Client: The target is an HMA domain-containing protein from Pseudomonadota: MNISDVMIHINESLSEEARTSLENTLRKVEGVVSPKFNAGKEHLLVIAYDTETTSTAALLEQARAAGYTAQLVGM

The starting design is an 89-residue minibinder: SSAEREERVRRAVLQLLYLVHKLDKKGKSREEILNAIVAFLLKAFRKMSPEDREEFVERAKDMFRDPELFMKAVSIALEKLLKEAKAAQ

Backbone model:
């Protein structure tokens, strides 16, 4: 099975609407299985993804393309 | 070890998320997805300690788009496991 997860820290304080919007944008990216901001941790985005279709670098660039200051976390 | 246990729980969560993702892509109904989650949980929870089950539920709930559906499936699976345990006494 070629699924993994990645945690992305987003510097900006996002409203609930902005977090939902980014999650919805990420759901449209080929290979993304589950994008979700952690409950109670509004700066931490966790993405389950298909490793054969996309990459952590590509997902980080999606967050940055949305206008956010973001970094990979953990590893 | 603790690290090995955490990795097994993480992998199980990812497996469930992938199953639901594929069923969603095939246009399965909410009830069909619920039943698939229940079946997955029954198989997974039989292999888990109560502590592992709690960690699994916390991690999966944080990752689900529809956490109410997931928690409904958890309730159904745990109820079935309890009933099986009583019948086996």
């Amino acid at each position: 099975m070629n699924i993994s997860d990645v945690m992305i820290h987003i510097n900006e304080s996002l409203s609930e609407e902005a977090r939902t919007s980014l999650e919805n944008t990420l759901r449209k990216v080929e290979g993304v299985v589950s994008p979700k901001f952690n409950a109670g941790k509004e700066h931490l985005l966790v993405i389950a993804y298909d490793t054969e279709t996309t990459s952590t670098a590509a997902l980080l660039e999606q967050a940055r393309a949305a206008g956010y200051t973001a970094q990979l976390v953990g590893m | 070890s603790s690290a090995e246990r955490e990795e097994r729980v993480r992998r199980a969560v990812l497996q469930l998320l992938y199953l639901v993702h594929k069923l969603d892509k095939k246009g399965k109904s909410r009830e069909e997805i619920l039943n698939a989650i229940v079946a997955f949980l029954l198989k997974a929870f039989r292999k888990m300690s109560p502590e592992d089950r709690e960690e699994f539920v916390e991690r999966a709930k944080d990752m689900f788009r529809d956490p109410e559906l997931f928690m409904k499936a958890v309730s159904i699976a745990l109820e079935k496991l309890l009933k099986e345990a009583k019948a086996a006494q």

How does it sit?

Consultant: The structures and binding outcomes here are all computational estimates, and none has been measured. Along the binder's first helix, Arg10, Arg11, Leu14 and Gln15 meet the target's N-terminal residues, while Leu17, Tyr18 and His21 reach target Val33 and Ser34. A binder loop adds Met63 and Arg65. Each step makes substitutions in the best binder so far, the reference.

Client: With glutamate in place of Arg11 and lysine in place of Leu14, is the design expected to keep, gain or lose binding?

Consultant: Likely to lose a great deal, with no reliable pose. Arg11 in the reference hydrogen-bonds to the backbone of target Ile3, and Leu14 rests against target Ile3, Ser4 and Asp5. Losing that bond or burying a charge could each be responsible.

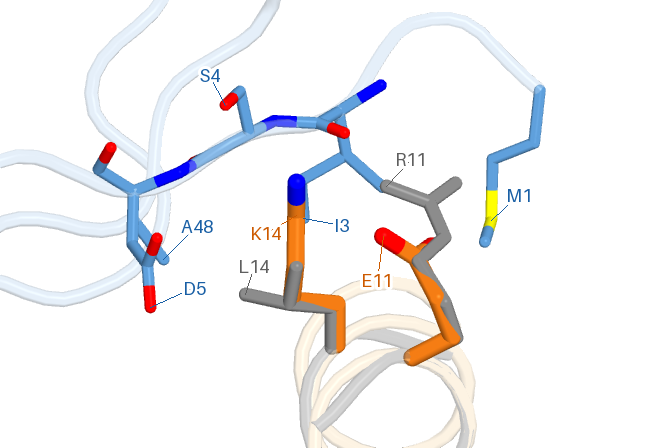
Glutamate 11 and lysine 14 overlaid on the reference pose near target Ile3, Ser4 and Asp5, with old side chains gray, new ones orange and target residues blue. Each close-up shows one of several predicted models, with close polar atoms joined by dashes; a bond that most other predictions lack is treated as absent in the text.

Client: Up, down or flat: predicted binding with tryptophan in place of His21?

Consultant: Flat. Both rings lie against target Val33. Tryptophan adds a hydrogen bond to the backbone of target Val32, while binder Gln15 loses contact with target Met1. The reference stands.

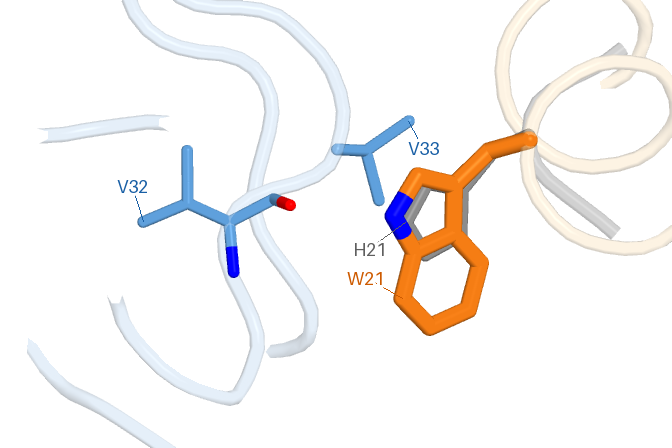
Tryptophan in place of His21, beside target Val32 and Val33.

Client: Is modelled binding preserved, improved or reduced with lysine in place of Leu17 and histidine in place of Tyr18?

Consultant: Sharply reduced, without a dependable pose. Leu17 normally covers target Ser34, and Tyr18 covers target Ile3 and Val33. More polar side chains probably suit this largely nonpolar patch poorly.

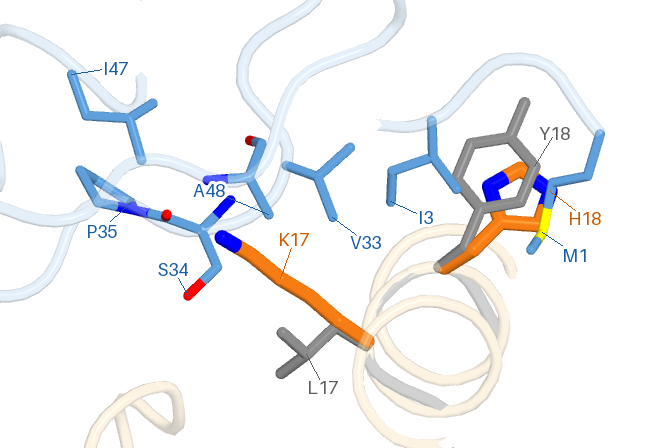
Lysine 17 and histidine 18 overlaid on the reference pose near target Ile3, Val33 and Ser34.

Client: How would you tag the prediction for isoleucine in place of His21: better, worse or tie?

Consultant: Far worse. The binder can no longer be placed with confidence. Since histidine and tryptophan are both tolerated, a flat ring may fit against target Val33 where a branched aliphatic side chain does not.

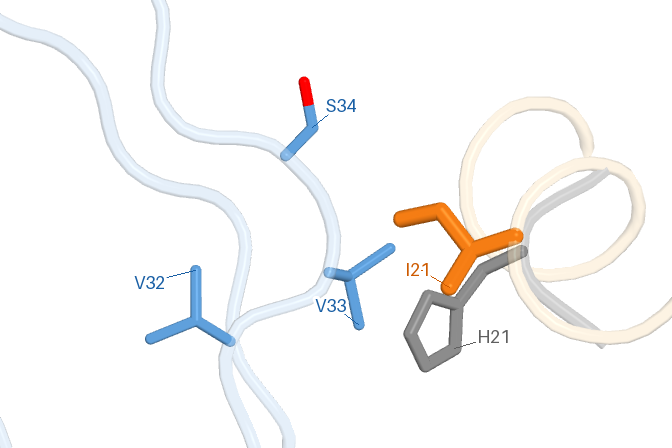
Isoleucine 21 overlaid on the reference pose near target Val32, Val33 and Ser34.

Client: Do tyrosine in place of Arg10 and phenylalanine in place of Arg11 undermine the reference's predicted binding?

Consultant: Yes, severely, and no clear pose emerges. Arg10 supplies a hydrogen bond to target Ser4 and a salt bridge to target Asp5. Tyrosine cannot form that bridge, nor can phenylalanine replace Arg11's hydrogen bond, so either loss may matter.

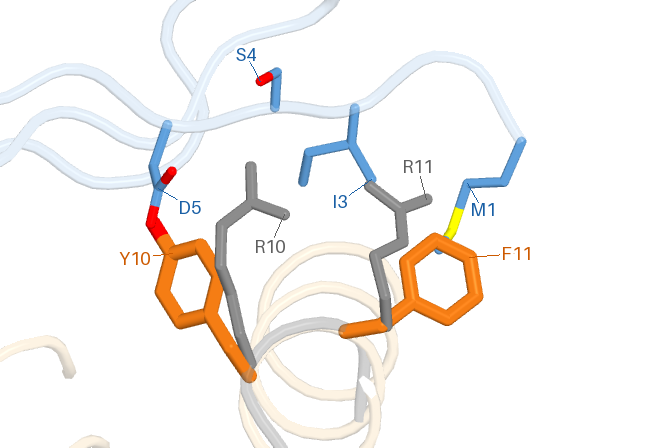
Tyrosine 10 and phenylalanine 11 overlaid on the reference pose near target Ile3, Ser4 and Asp5.

Client: Should I expect binding to be kept, gained or lost with isoleucine in place of Arg11, lysine in place of Asp62 and valine in place of Phe64?

Consultant: Likely to lose binding, and the pose is uncertain. Loop residues Asp62 and Phe64 only graze the target around its Lys36. Removing Arg11's bond to target Ile3 is a plausible cause, but the loop substitutions may contribute.

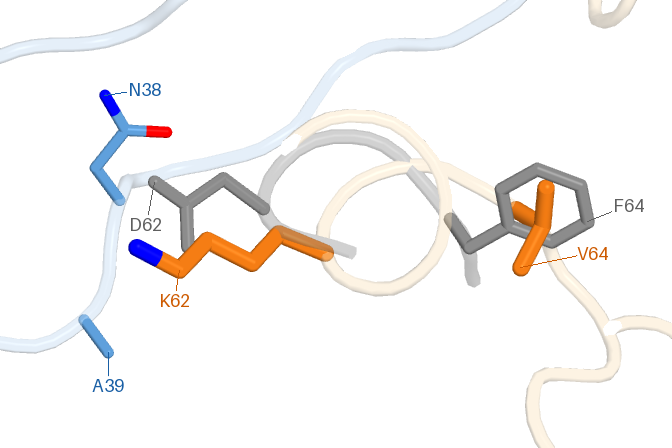
Lysine in place of Asp62 and valine in place of Phe64, near target Asn38 and Ala39.

Client: Is computed binding up, down or flat with isoleucine in place of Gln15?

Consultant: Flat. Either side chain leans on target Met1, suggesting that this helix position does not need an amide. The starting design remains the reference.

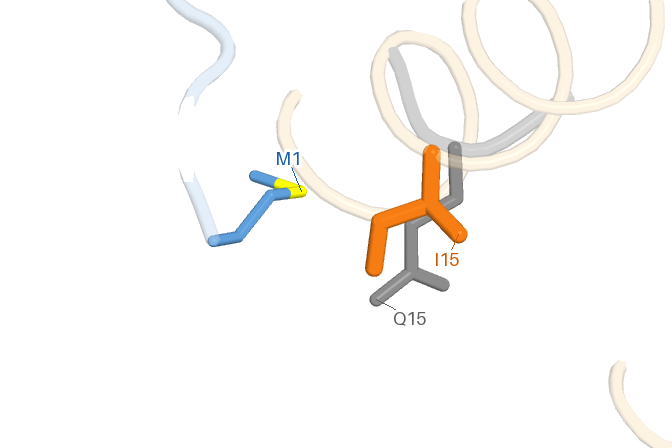
Isoleucine in place of Gln15, beside target Met1.

Client: With tryptophan in place of His21 and glutamine in place of Arg65, is predicted binding preserved, improved or reduced?

Consultant: Improved, and both enter the reference. Arg65 sits against target Arg27, positive beside positive. Neutral glutamine instead hydrogen-bonds to target Arg27, Ser34 and the Pro35 backbone, and binder Phe64 gains a backbone hydrogen bond to target Lys36. Trp21 repeats its earlier contacts. Because tryptophan alone ties, glutamine appears to make the difference, at least alongside it, probably by relieving repulsion.

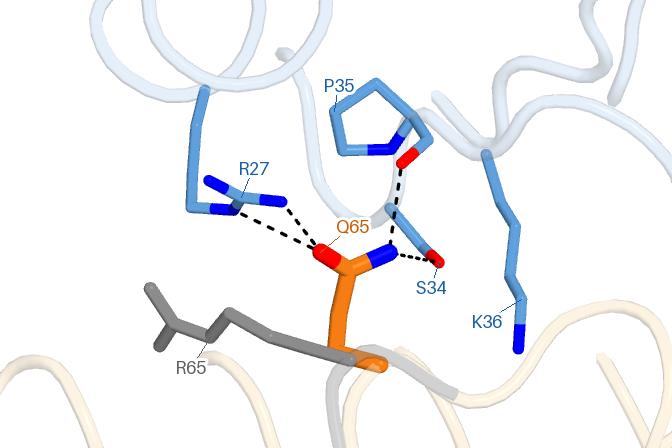
Glutamine in place of Arg65, among target Arg27, Ser34, Pro35 and Lys36.

Client: Better, worse or tie: the forecast for valine in place of Trp21 and serine in place of Gln65?

Consultant: Much worse, with no trustworthy pose. Valine, like isoleucine, offers target Val33 no ring, and serine may be too short for glutamine's hydrogen bonds. Their effects cannot be separated here.

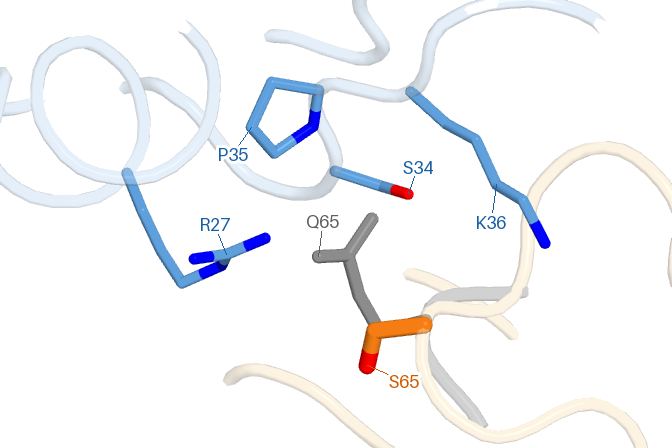
Serine 65 overlaid on the reference pose near target Arg27, Ser34 and Pro35.

Client: Is arginine in place of Met63 expected to undermine what the reference does well?

Consultant: No, it builds on it and becomes the reference. Arginine keeps methionine's backbone hydrogen bond to target Ser34 and its contact with target Val46, and adds a salt bridge to target Asp5. That charge pairing seems to outweigh two lost hydrogen bonds, from binder Phe64 to target Lys36 and from binder Gln65 to target Ser34.

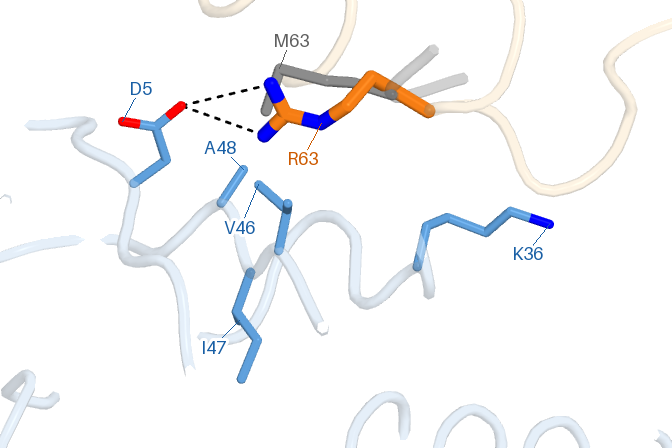
Arginine in place of Met63, near target Asp5, Lys36 and Val46.

Client: Would leucine in place of Arg11 be expected to keep, gain or lose binding?

Consultant: Likely to lose binding. Leucine only brushes target Met1 and cannot hydrogen-bond to target Ile3, which may explain the drop. Binder Arg63 also leaves target Val46, and new contacts with target Asp50 and Gly31 do not compensate.

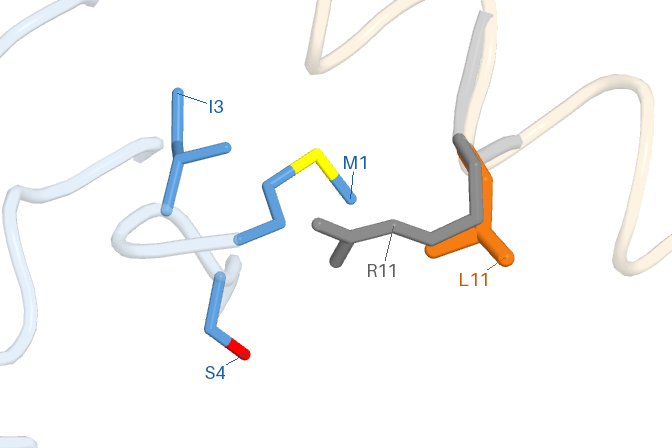
Leucine in place of Arg11, near target Met1, Ile3 and Ser4.

Client: Up, down or flat: modelled binding with phenylalanine in place of Leu14, glycine in place of Leu17 and leucine in place of Asp62?

Consultant: Far down, with no settled placement. Phenylalanine may crowd the target's N-terminal strand, while glycine removes the side chain covering target Ser34 and could loosen the helix. Asp62 has little contact to lose, though its replacement may still play a part.

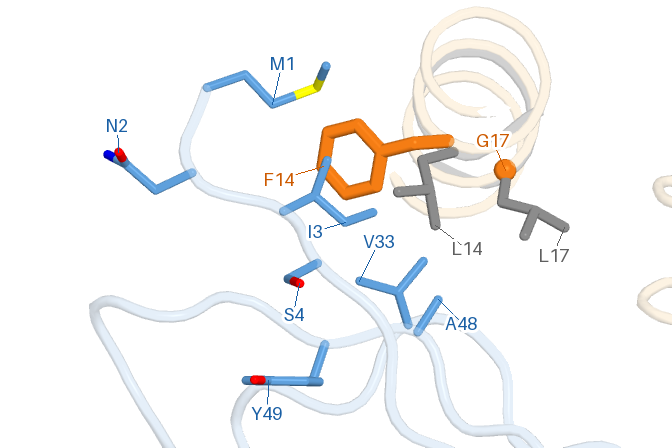
Phenylalanine 14 and glycine 17 overlaid on the reference pose near target Ile3, Ser4 and Val33.

Client: Does methionine in place of Phe64 preserve, improve or reduce expected binding?

Consultant: It preserves it, leaving the reference unchanged. Either residue merely skims target Lys36, so the ring seems dispensable. Binder Asp62 gains a backbone hydrogen bond to that lysine, while binder Gln15 leaves target Met1.

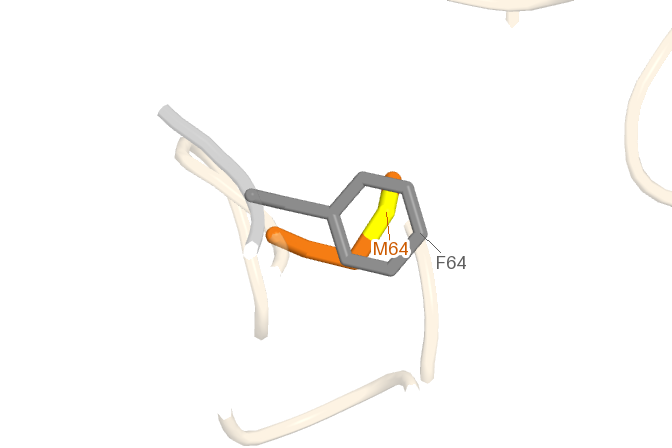
Methionine in place of Phe64, with no target residue close enough to draw.

Client: Which tag fits the prediction for asparagine in place of Asp62 and glutamate in place of Ser75: better, worse or tie?

Consultant: Tie, so neither is kept. Binder residue 62 stays at the fringe of target Lys36 and Ala39, charged or not, and position 75, on the fourth helix, makes no consistent target contact.

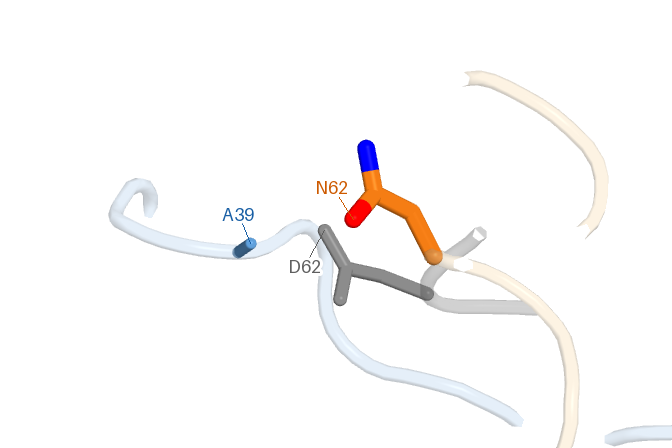
Asparagine in place of Asp62, near target Ala39.

Client: Do threonine in place of Trp21, asparagine in place of Arg63 and leucine in place of Phe64 undermine the reference's predicted binding?

Consultant: Yes, badly, and no convincing pose remains. Threonine removes the ring that lies against target Val33, and neutral asparagine cannot keep the salt bridge to target Asp5. Those losses probably matter more than the change at peripheral Phe64, though this step cannot separate them.

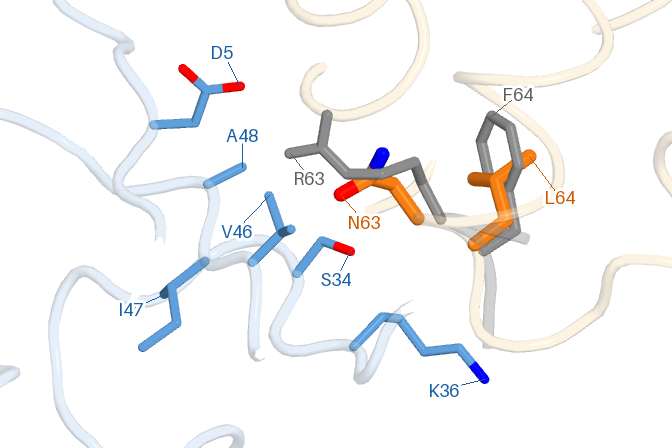
Asparagine 63 and leucine 64 overlaid on the reference pose near target Asp5, Ser34, Lys36 and Val46.

Client: With methionine in place of Tyr18, glutamine in place of Lys26 and leucine in place of Glu55, is the design expected to keep, gain or lose binding?

Consultant: Likely to gain binding, and all three are carried forward. Methionine lies against target Met1 and Ile3, as tyrosine does in the reference, and target Met1 now meets binder Trp21 rather than Gln15. Positions 26 and 55, on the first and third helices, make no lasting target contact. The contacts do not clearly explain the gain, and no single substitution can be credited.

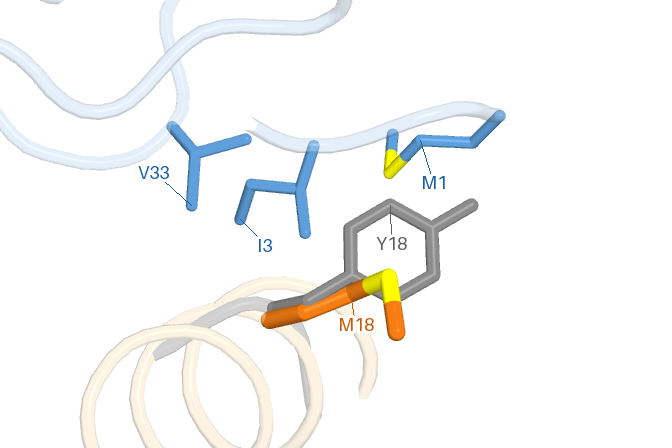
Methionine in place of Tyr18, near target Met1, Ile3 and Val33.

Client: Which design is best overall?

Consultant: That one, with Met18, Trp21, Gln26, Leu55, Arg63 and Gln65. Its interface is confidently modelled, and its predicted binding is far better than at the start. Its sequence is: SSAEREERVRRAVLQLLMLVWKLDKQGKSREEILNAIVAFLLKAFRKMSPEDRELFVERAKDRFQDPELFMKAVSIALEKLLKEAKAAQ

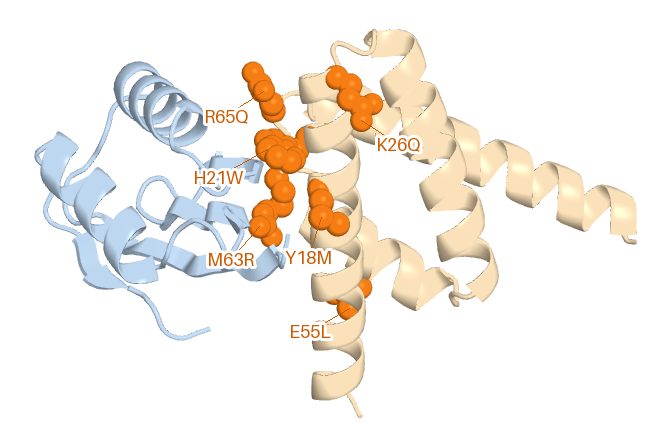
The final complex, with the target pale blue, the binder pale orange and side chains that differ from the start as orange spheres.

Client: What does this target want from a binder?

Consultant: The predictions favor arginines at binder positions 10 and 63, both pairing with target Asp5, and neutral glutamine at 65 beside target Arg27. Along the helix, they favor leucines at 14 and 17, a largely nonpolar side chain such as methionine at 18, and a ring at 21 against target Val33. Binder Arg11 is worth keeping, since every variant replacing it fares worse, although its hydrogen bond is not among the final design's main contacts. Binder positions 15, 62 and 64 tolerate some change.

The predictions disfavor branched aliphatic residues at 21 and positive charge at 65. Less certainly, because those substitutions come in groups, they also disfavor losing the charge at 10, or putting lysine, extra bulk or glycine into the leucine patch.